# Swapping residues in a nanobody against a MarR family protein

The starting design is a 122-residue nanobody modelled against a MarR family protein from Planctomycetota.

Target: MPKKLPQKRRPPVGTAVATPASKKKAGVASPADSLASRPPSWTFLTNHAHAIILLSQEPSIILREVAVRIGITERAVQRIIAELEEAGYIEKHKVGRQNHYRILASQPLRHPIENHRTIGDLLDLIRRGR

Starting design: QVQLQESGGGLVQAGGSLRLSCAASGNTSRISLTGWYRQAPGKEREFVAGINTGGTTDYADSVKGRFTISRDNAKNTVYLQMNSLKPEDTAVYYCAVFVRSSSNPYTIKRYWGQGTQVTVSS

Computed backbone of the complex, before any changes:
Amino acid sequence: MPKKLPQKRRPPVGTAVATPASKKKAGVASPADSLASRPPSWTFLTNHAHAIILLSQEPSIILREVAVRIGITERAVQRIIAELEEAGYIEKHKVGRQNHYRILASQPLRHPIENHRTIGDLLDLIRRGR
Amino acid sequence: QVQLQESGGGLVQAGGSLRLSCAASGNTSRISLTGWYRQAPGKEREFVAGINTGGTTDYADSVKGRFTISRDNAKNTVYLQMNSLKPEDTAVYYCAVFVRSSSNPYTIKRYWGQGTQVTVSS
Repeated sequence: MPKKLPQKRRPPVGTAVATPASKKKAGVASPADSLASRPPSWTFLTNHAHAIILLSQEPSIILREVAVRIGITERAVQRIIAELEEAGYIEKHKVGRQNHYRILASQPLRHPIENHRTIGDLLDLIRRGR
Repeated sequence: QVQLQESGGGLVQAGGSLRLSCAASGNTSRISLTGWYRQAPGKEREFVAGINTGGTTDYADSVKGRFTISRDNAKNTVYLQMNSLKPEDTAVYYCAVFVRSSSNPYTIKRYWGQGTQVTVSS
């Protein structure tokens, strides 16, 4: 039986040799490209907002999964989490071997344009369409 | 700078009540949220309750229905009314405030009080 075979699991990419166009900007090249391609030129919500949305939906999510879903590095996620905690938007505590995140829903948003509303208001907006 | 002074801790029997106070002084006009946290021996500090300047409150599940946070804007003081106390509520209770920076308007910093001991005997 091949142990963890270094034969690398190369799934047969099925004719994966679909030769990329010379322009290389075949943005449909592969899922790795979409993971590595970072957000498009802009989104309405920031990476901080995306992170806290995920934490509110899955309080015990591991940060590597947060990084995959947002499309940034785990180190960047760790920095975002630290910033959110320092600003009073989340609190972390352990449940068994997992971190569990609580949202401090009454903290106002930071920017003067929206600081009359709370992080809880933002999260409610996102949640209501589900 | 903001300075915080907690008071109101003490020893109480299970089922009893205490009211904690957190008086803020100094540059308090930029406080966006005041919270109570607690740390039991050997455990991490955990969130208990918070209140923003508009009066919106939030509570940890373990204290909902038993603890009430409130504020007196004239005195720059936030209170934590703790009813139906249990031995599990024994901890040092810390007040914290989250303050918007005057030099960087989007930065929020957290400041801690020195803590007040609450001991609930069975």

Residues are numbered sequentially along each chain, not by an antibody scheme. Every structure and outcome here comes from computer prediction rather than experiment.

The nanobody's first two binding loops, CDR1 and CDR2, meet the target loop from Ala105 to Pro108, and its Asp58 forms a salt bridge with target Arg102. Framework residues Tyr37 and Phe47 rest against Glu91 on a target strand. The third loop, CDR3, reaches target Ala87 and Gly88 at the end of a helix, as well as target Arg110.

## Candidate 1: F98H

Binder Phe98, in CDR3, lies against target Ala87 and Gly88. With histidine in its place, predicted affinity increases, and the swap is kept.

His98 still touches target Gly88 and adds a hydrogen bond to target Gln107. A polar ring probably suits this spot because it can both pack and bond, although contacts shift elsewhere too.

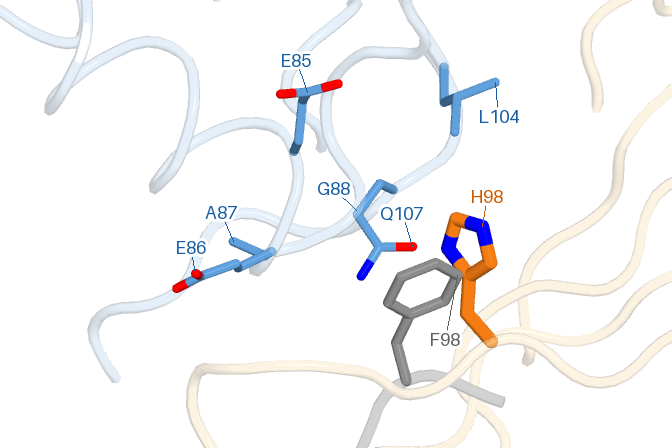
F98H near target Ala87, Gly88 and Gln107, with the old side chain gray, the new one orange and target residues blue. Throughout, dashed lines are the polar contacts of just the one model drawn; the text goes by what most predictions agree on, which may be fewer bonds.

## Candidate 2: G50T, N52D and R110T

In CDR2, Gly50 grazes target Ser106, and Asn52 hydrogen-bonds to that residue's backbone. The binder's own Arg110, in CDR3, forms a salt bridge with target Glu91. This candidate is predicted to bind far worse and is dropped.

No reliable pose emerges. Crowding at position 50, a lost hydrogen-bond donor at 52 or the missing charge at 110 could each contribute.

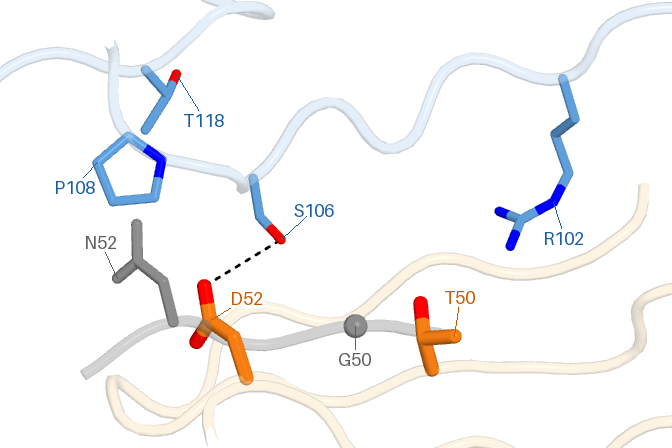
N52D and G50T beside target Ser106 and Pro108.

## Candidate 3: R110K

Lysine replaces binder Arg110, the partner of target Glu91. Predicted affinity is about unchanged, so the best design so far retains arginine.

Lys110 preserves the salt bridge, suggesting that either positive side chain serves. Elsewhere, hydrogen bonds to target Ser106 and Gln107 are lost, while one to target Ala105 appears.

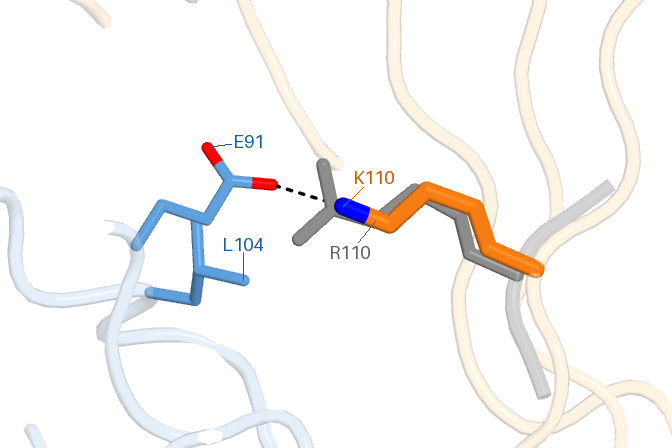
R110K with target Glu91 and Leu104.

## Candidate 4: D58S and I108P

Binder Asp58 pairs with target Arg102 and touches target Ala105. In CDR3, Ile108 covers target Ala87 and Gly88 and bonds backbone to backbone with target Glu86. The pair of swaps comes out far behind in the prediction and is discarded.

The binder cannot be placed with confidence. Proline lacks a backbone NH and serine lacks aspartate's charge, so either swap may be responsible.

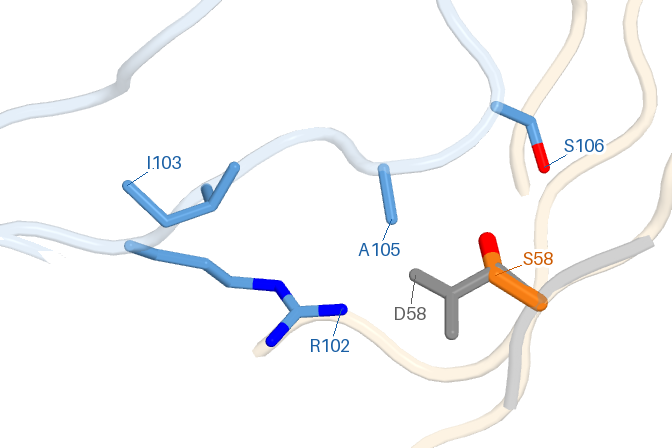
D58S laid onto the earlier design's pose, near target Arg102 and Ala105.

## Candidate 5: S32P and D58N

Ser32, in CDR1, hydrogen-bonds to target Gln107, while binder Asp58 faces target Arg102. With proline and asparagine there, predicted affinity decreases sharply, and neither is kept.

The pose is uncertain. Proline may distort CDR1, or asparagine may upset the polar contacts of CDR2.

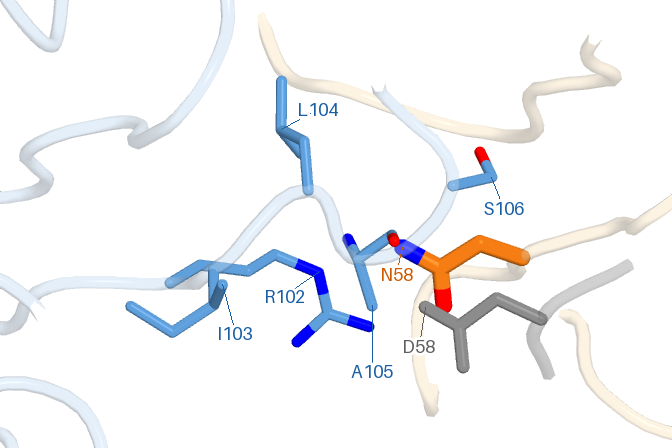
D58N beside target Arg102, Ala105 and Ser106.

## Candidate 6: H98R and Y106K

Binder His98 contacts target Gly88 and Gln107. Tyr106, also in CDR3, leans on target Arg110 and bonds to it through the backbone. The candidate is far inferior by the score and is set aside.

There is no dependable pose to inspect. Both swaps trade rings for flexible cations, which may pack poorly or be repelled by target Arg110.

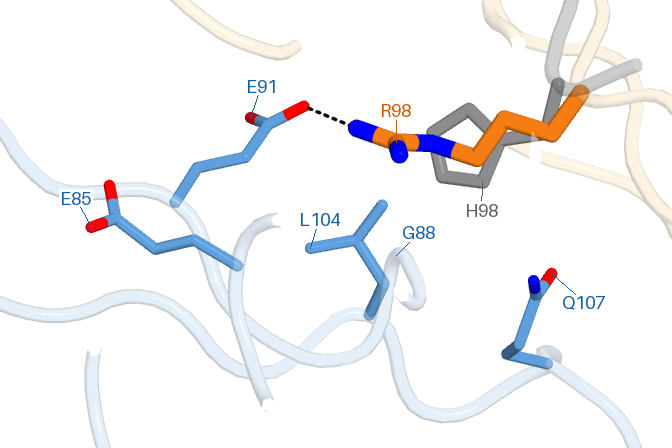
H98R among target Gly88, Glu91 and Gln107.

## Candidate 7: S32R

Arginine replaces binder Ser32, which bonds to target Gln107. The result is predicted to bind far worse, so serine stays.

This swap alone leaves the complex without a convincing pose. Arginine is plausibly too long for the site, or its charge is unwelcome.

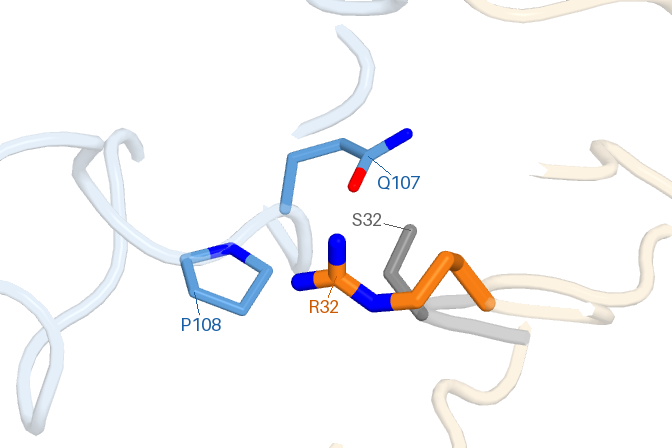
S32R next to target Gln107 and Pro108.

## Candidate 8: L33A

Leu33, in CDR1, rests against target Ser106. When it is trimmed to alanine, predicted affinity decreases greatly, and the swap is rejected.

The binder's placement becomes unreliable. Leucine probably supplies hydrophobic packing that a methyl group cannot replace.

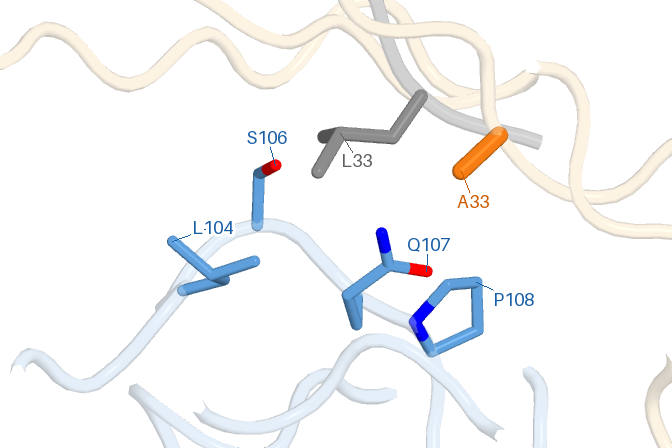
L33A with target Leu104, Ser106 and Gln107.

## Candidate 9: T57A and R110K

Thr57, in CDR2, only brushes target Ser106, and binder Arg110 pairs with target Glu91. Together the swaps come out ahead in the prediction, and both join His98 in the best design so far.

Ala57 remains peripheral, and Lys110 holds the salt bridge. Binder Asp58 gains a bond to the backbone of target Ala105 but loses its salt bridge, and binder Thr56 loses its bond to target Ser106. Since R110K alone was neutral, T57A seems to matter, by itself or with lysine. The contacts do not explain why.

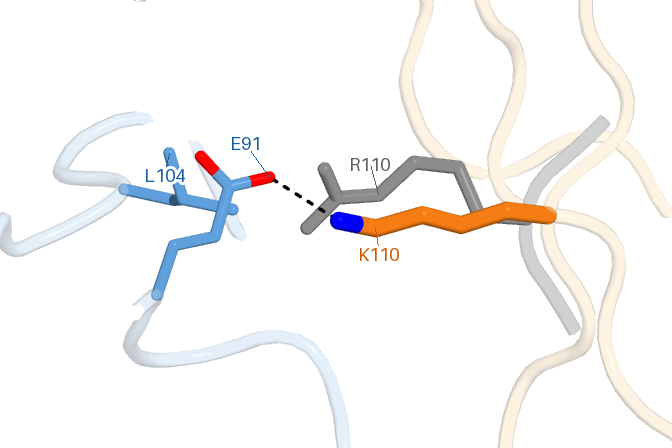
R110K near target Glu91 and Leu104.

## Candidate 10: S32N

Binder Ser32, now only skimming target Gln107, becomes asparagine. The two designs are about level by the score, and serine remains.

Asn32 makes the same faint contact, suggesting that a modest polar side chain fits where arginine does not.

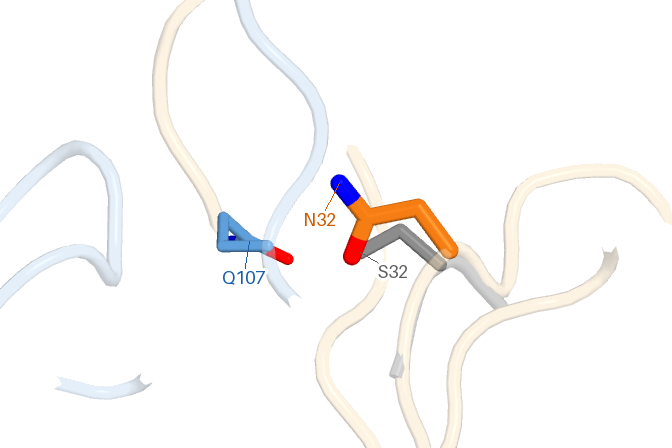
S32N beside target Gln107.

## Candidate 11: S102K, N104S and T107K

In CDR3, Ser102 and Asn104 make no lasting target contact, while Thr107 lies against target Glu86. This candidate is predicted to bind better, and all three swaps carry forward.

Lys102 and Ser104 still lack steady partners, and Lys107 rests on target Glu86. Binder Thr56 and Asp58 gain backbone hydrogen bonds to target Ser106, as Asp58 gives up its bond to target Ala105. Extra positive charge near the glutamate may help, but no single swap can be credited.

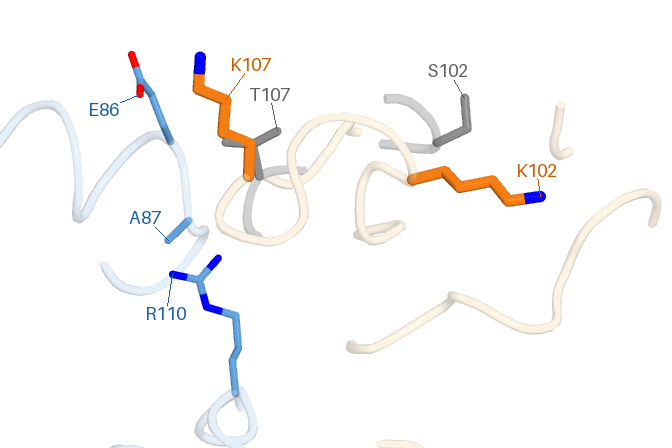
T107K and S102K with target Glu86, Ala87 and Arg110.

## Candidate 12: S32R, Y106V and I108T

Binder Ser32 again bonds to target Gln107, Tyr106 lies on target Arg110, and Ile108 covers target Ala87 and Gly88. Predicted affinity decreases steeply with these swaps, and none is kept.

No trustworthy pose results. S32R was damaging alone and may suffice here, though the smaller CDR3 side chains could also weaken packing.

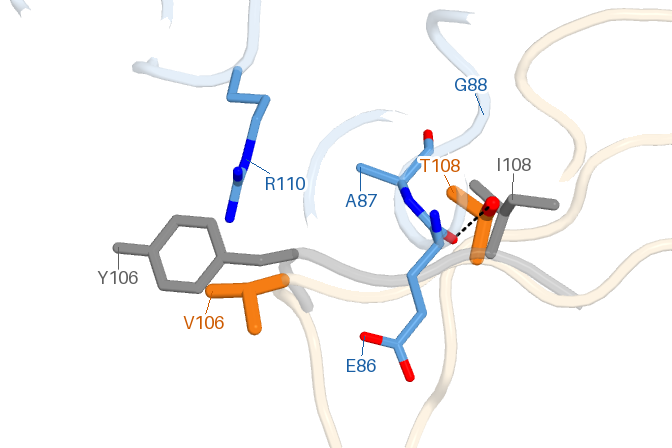
I108T and Y106V near target Ala87, Gly88 and Arg110.

## Candidate 13: S32N and K110T

These swaps alter binder Ser32, bonded to target Gln107, and binder Lys110, paired with target Glu91. The candidate falls far behind in the prediction and is dropped.

Asn32 keeps the hydrogen bond, but Thr110 has no stable contact, and binder Phe47 leaves target Leu104. As S32N was tolerated earlier, the lost salt bridge is the likelier cause.

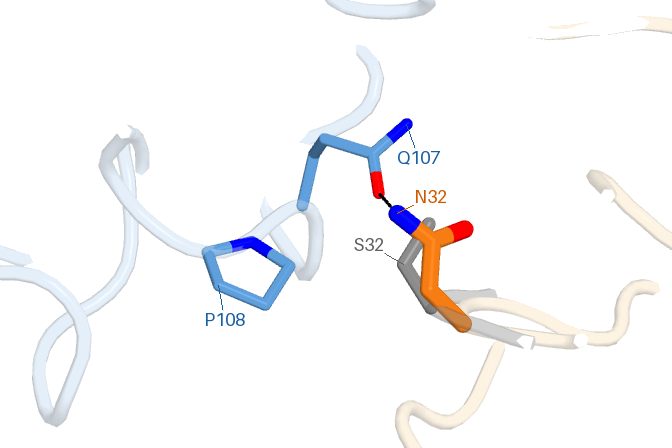
S32N with target Gln107 and Pro108.

## Candidate 14: L33T, K107T and K110Q

Binder Leu33 now sits against target Leu104, Ser106 and Gln107. Binder Lys107 and Lys110 meet target Glu86 and Glu91, respectively. By the score, the triple swap is far inferior, so it is discarded.

Its pose is unresolved. Reduced hydrophobic bulk and lost positive charge are both plausible causes.

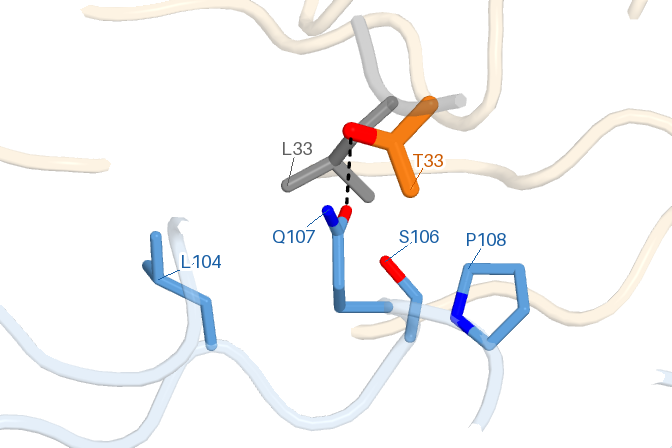
L33T beside target Leu104, Ser106 and Gln107.

## Candidate 15: S103R

Ser103, in CDR3, has no regular partner on the target. Arginine there leaves predicted affinity essentially unchanged and is not adopted.

Arg103 finds no partner either, suggesting that added charge does little at this position.

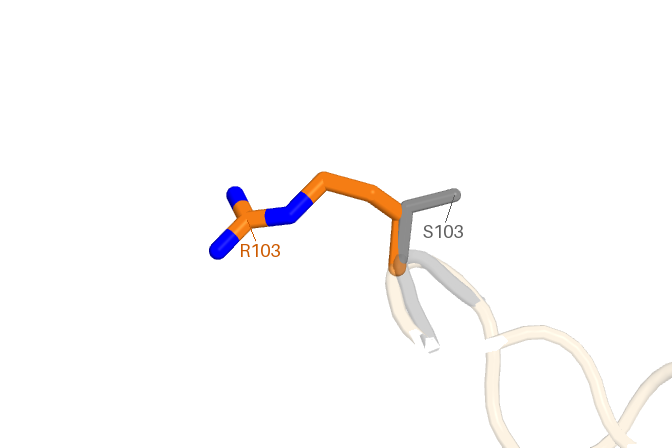
S103R, with no target residue near enough to draw.

## Candidate 16: S32T, R100P and S104N

Binder Ser32 bonds to target Gln107. In CDR3, Arg100 grazes target Pro108 and Arg110, while binder Ser104 has no steady contact. The candidate is predicted to bind worse and is not kept.

None of the new residues holds a target contact. Binder Tyr106 loses its bond to target Arg110, and binder Leu33 and Asn52 lose some packing. Threonine's branch may fit poorly, or proline may reshape CDR3.

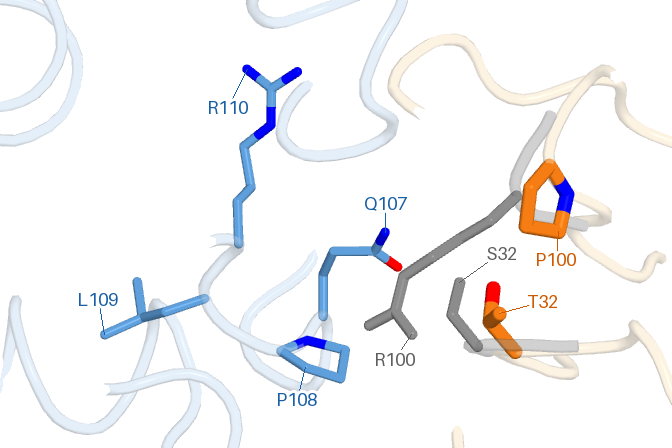
S32T and R100P near target Gln107, Pro108 and Arg110.

## The final design

Candidate 11 is the best overall, carrying T57A, F98H, S102K, N104S, T107K and R110K. It has a confidently modelled interface and is predicted to bind far better than the starting design.

Final design: QVQLQESGGGLVQAGGSLRLSCAASGNTSRISLTGWYRQAPGKEREFVAGINTGGTADYADSVKGRFTISRDNAKNTVYLQMNSLKPEDTAVYYCAVHVRSKSSPYKIKKYWGQGTQVTVSS

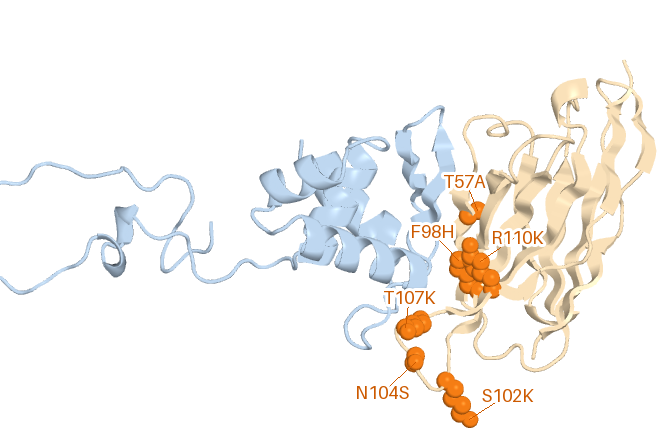
The final complex, with the target pale blue, the binder pale orange and side chains that differ from the start as orange spheres.

## What this target wants from a binder

Against the target loop from Leu104 to Pro108, the predictions favor leucine's hydrophobic bulk at binder position 33, a small polar residue at 32 and a hydrogen-bonding histidine at 98. Target Glu91 is best matched by lysine or arginine at binder position 110, alongside binder Tyr37.

Binder Phe47, Tyr106 and Ile108 supply further packing, and Asn52, Thr56 and Asp58 supply hydrogen bonds, though none was changed alone. Binder Lys107 may suit target Glu86, but the evidence comes only from combined swaps.

The predictions disfavor arginine at binder position 32 and alanine at 33, and probably an uncharged residue at 110. Proline in the binding loops also deserves caution, since every candidate that introduces one comes out behind, albeit always alongside other swaps.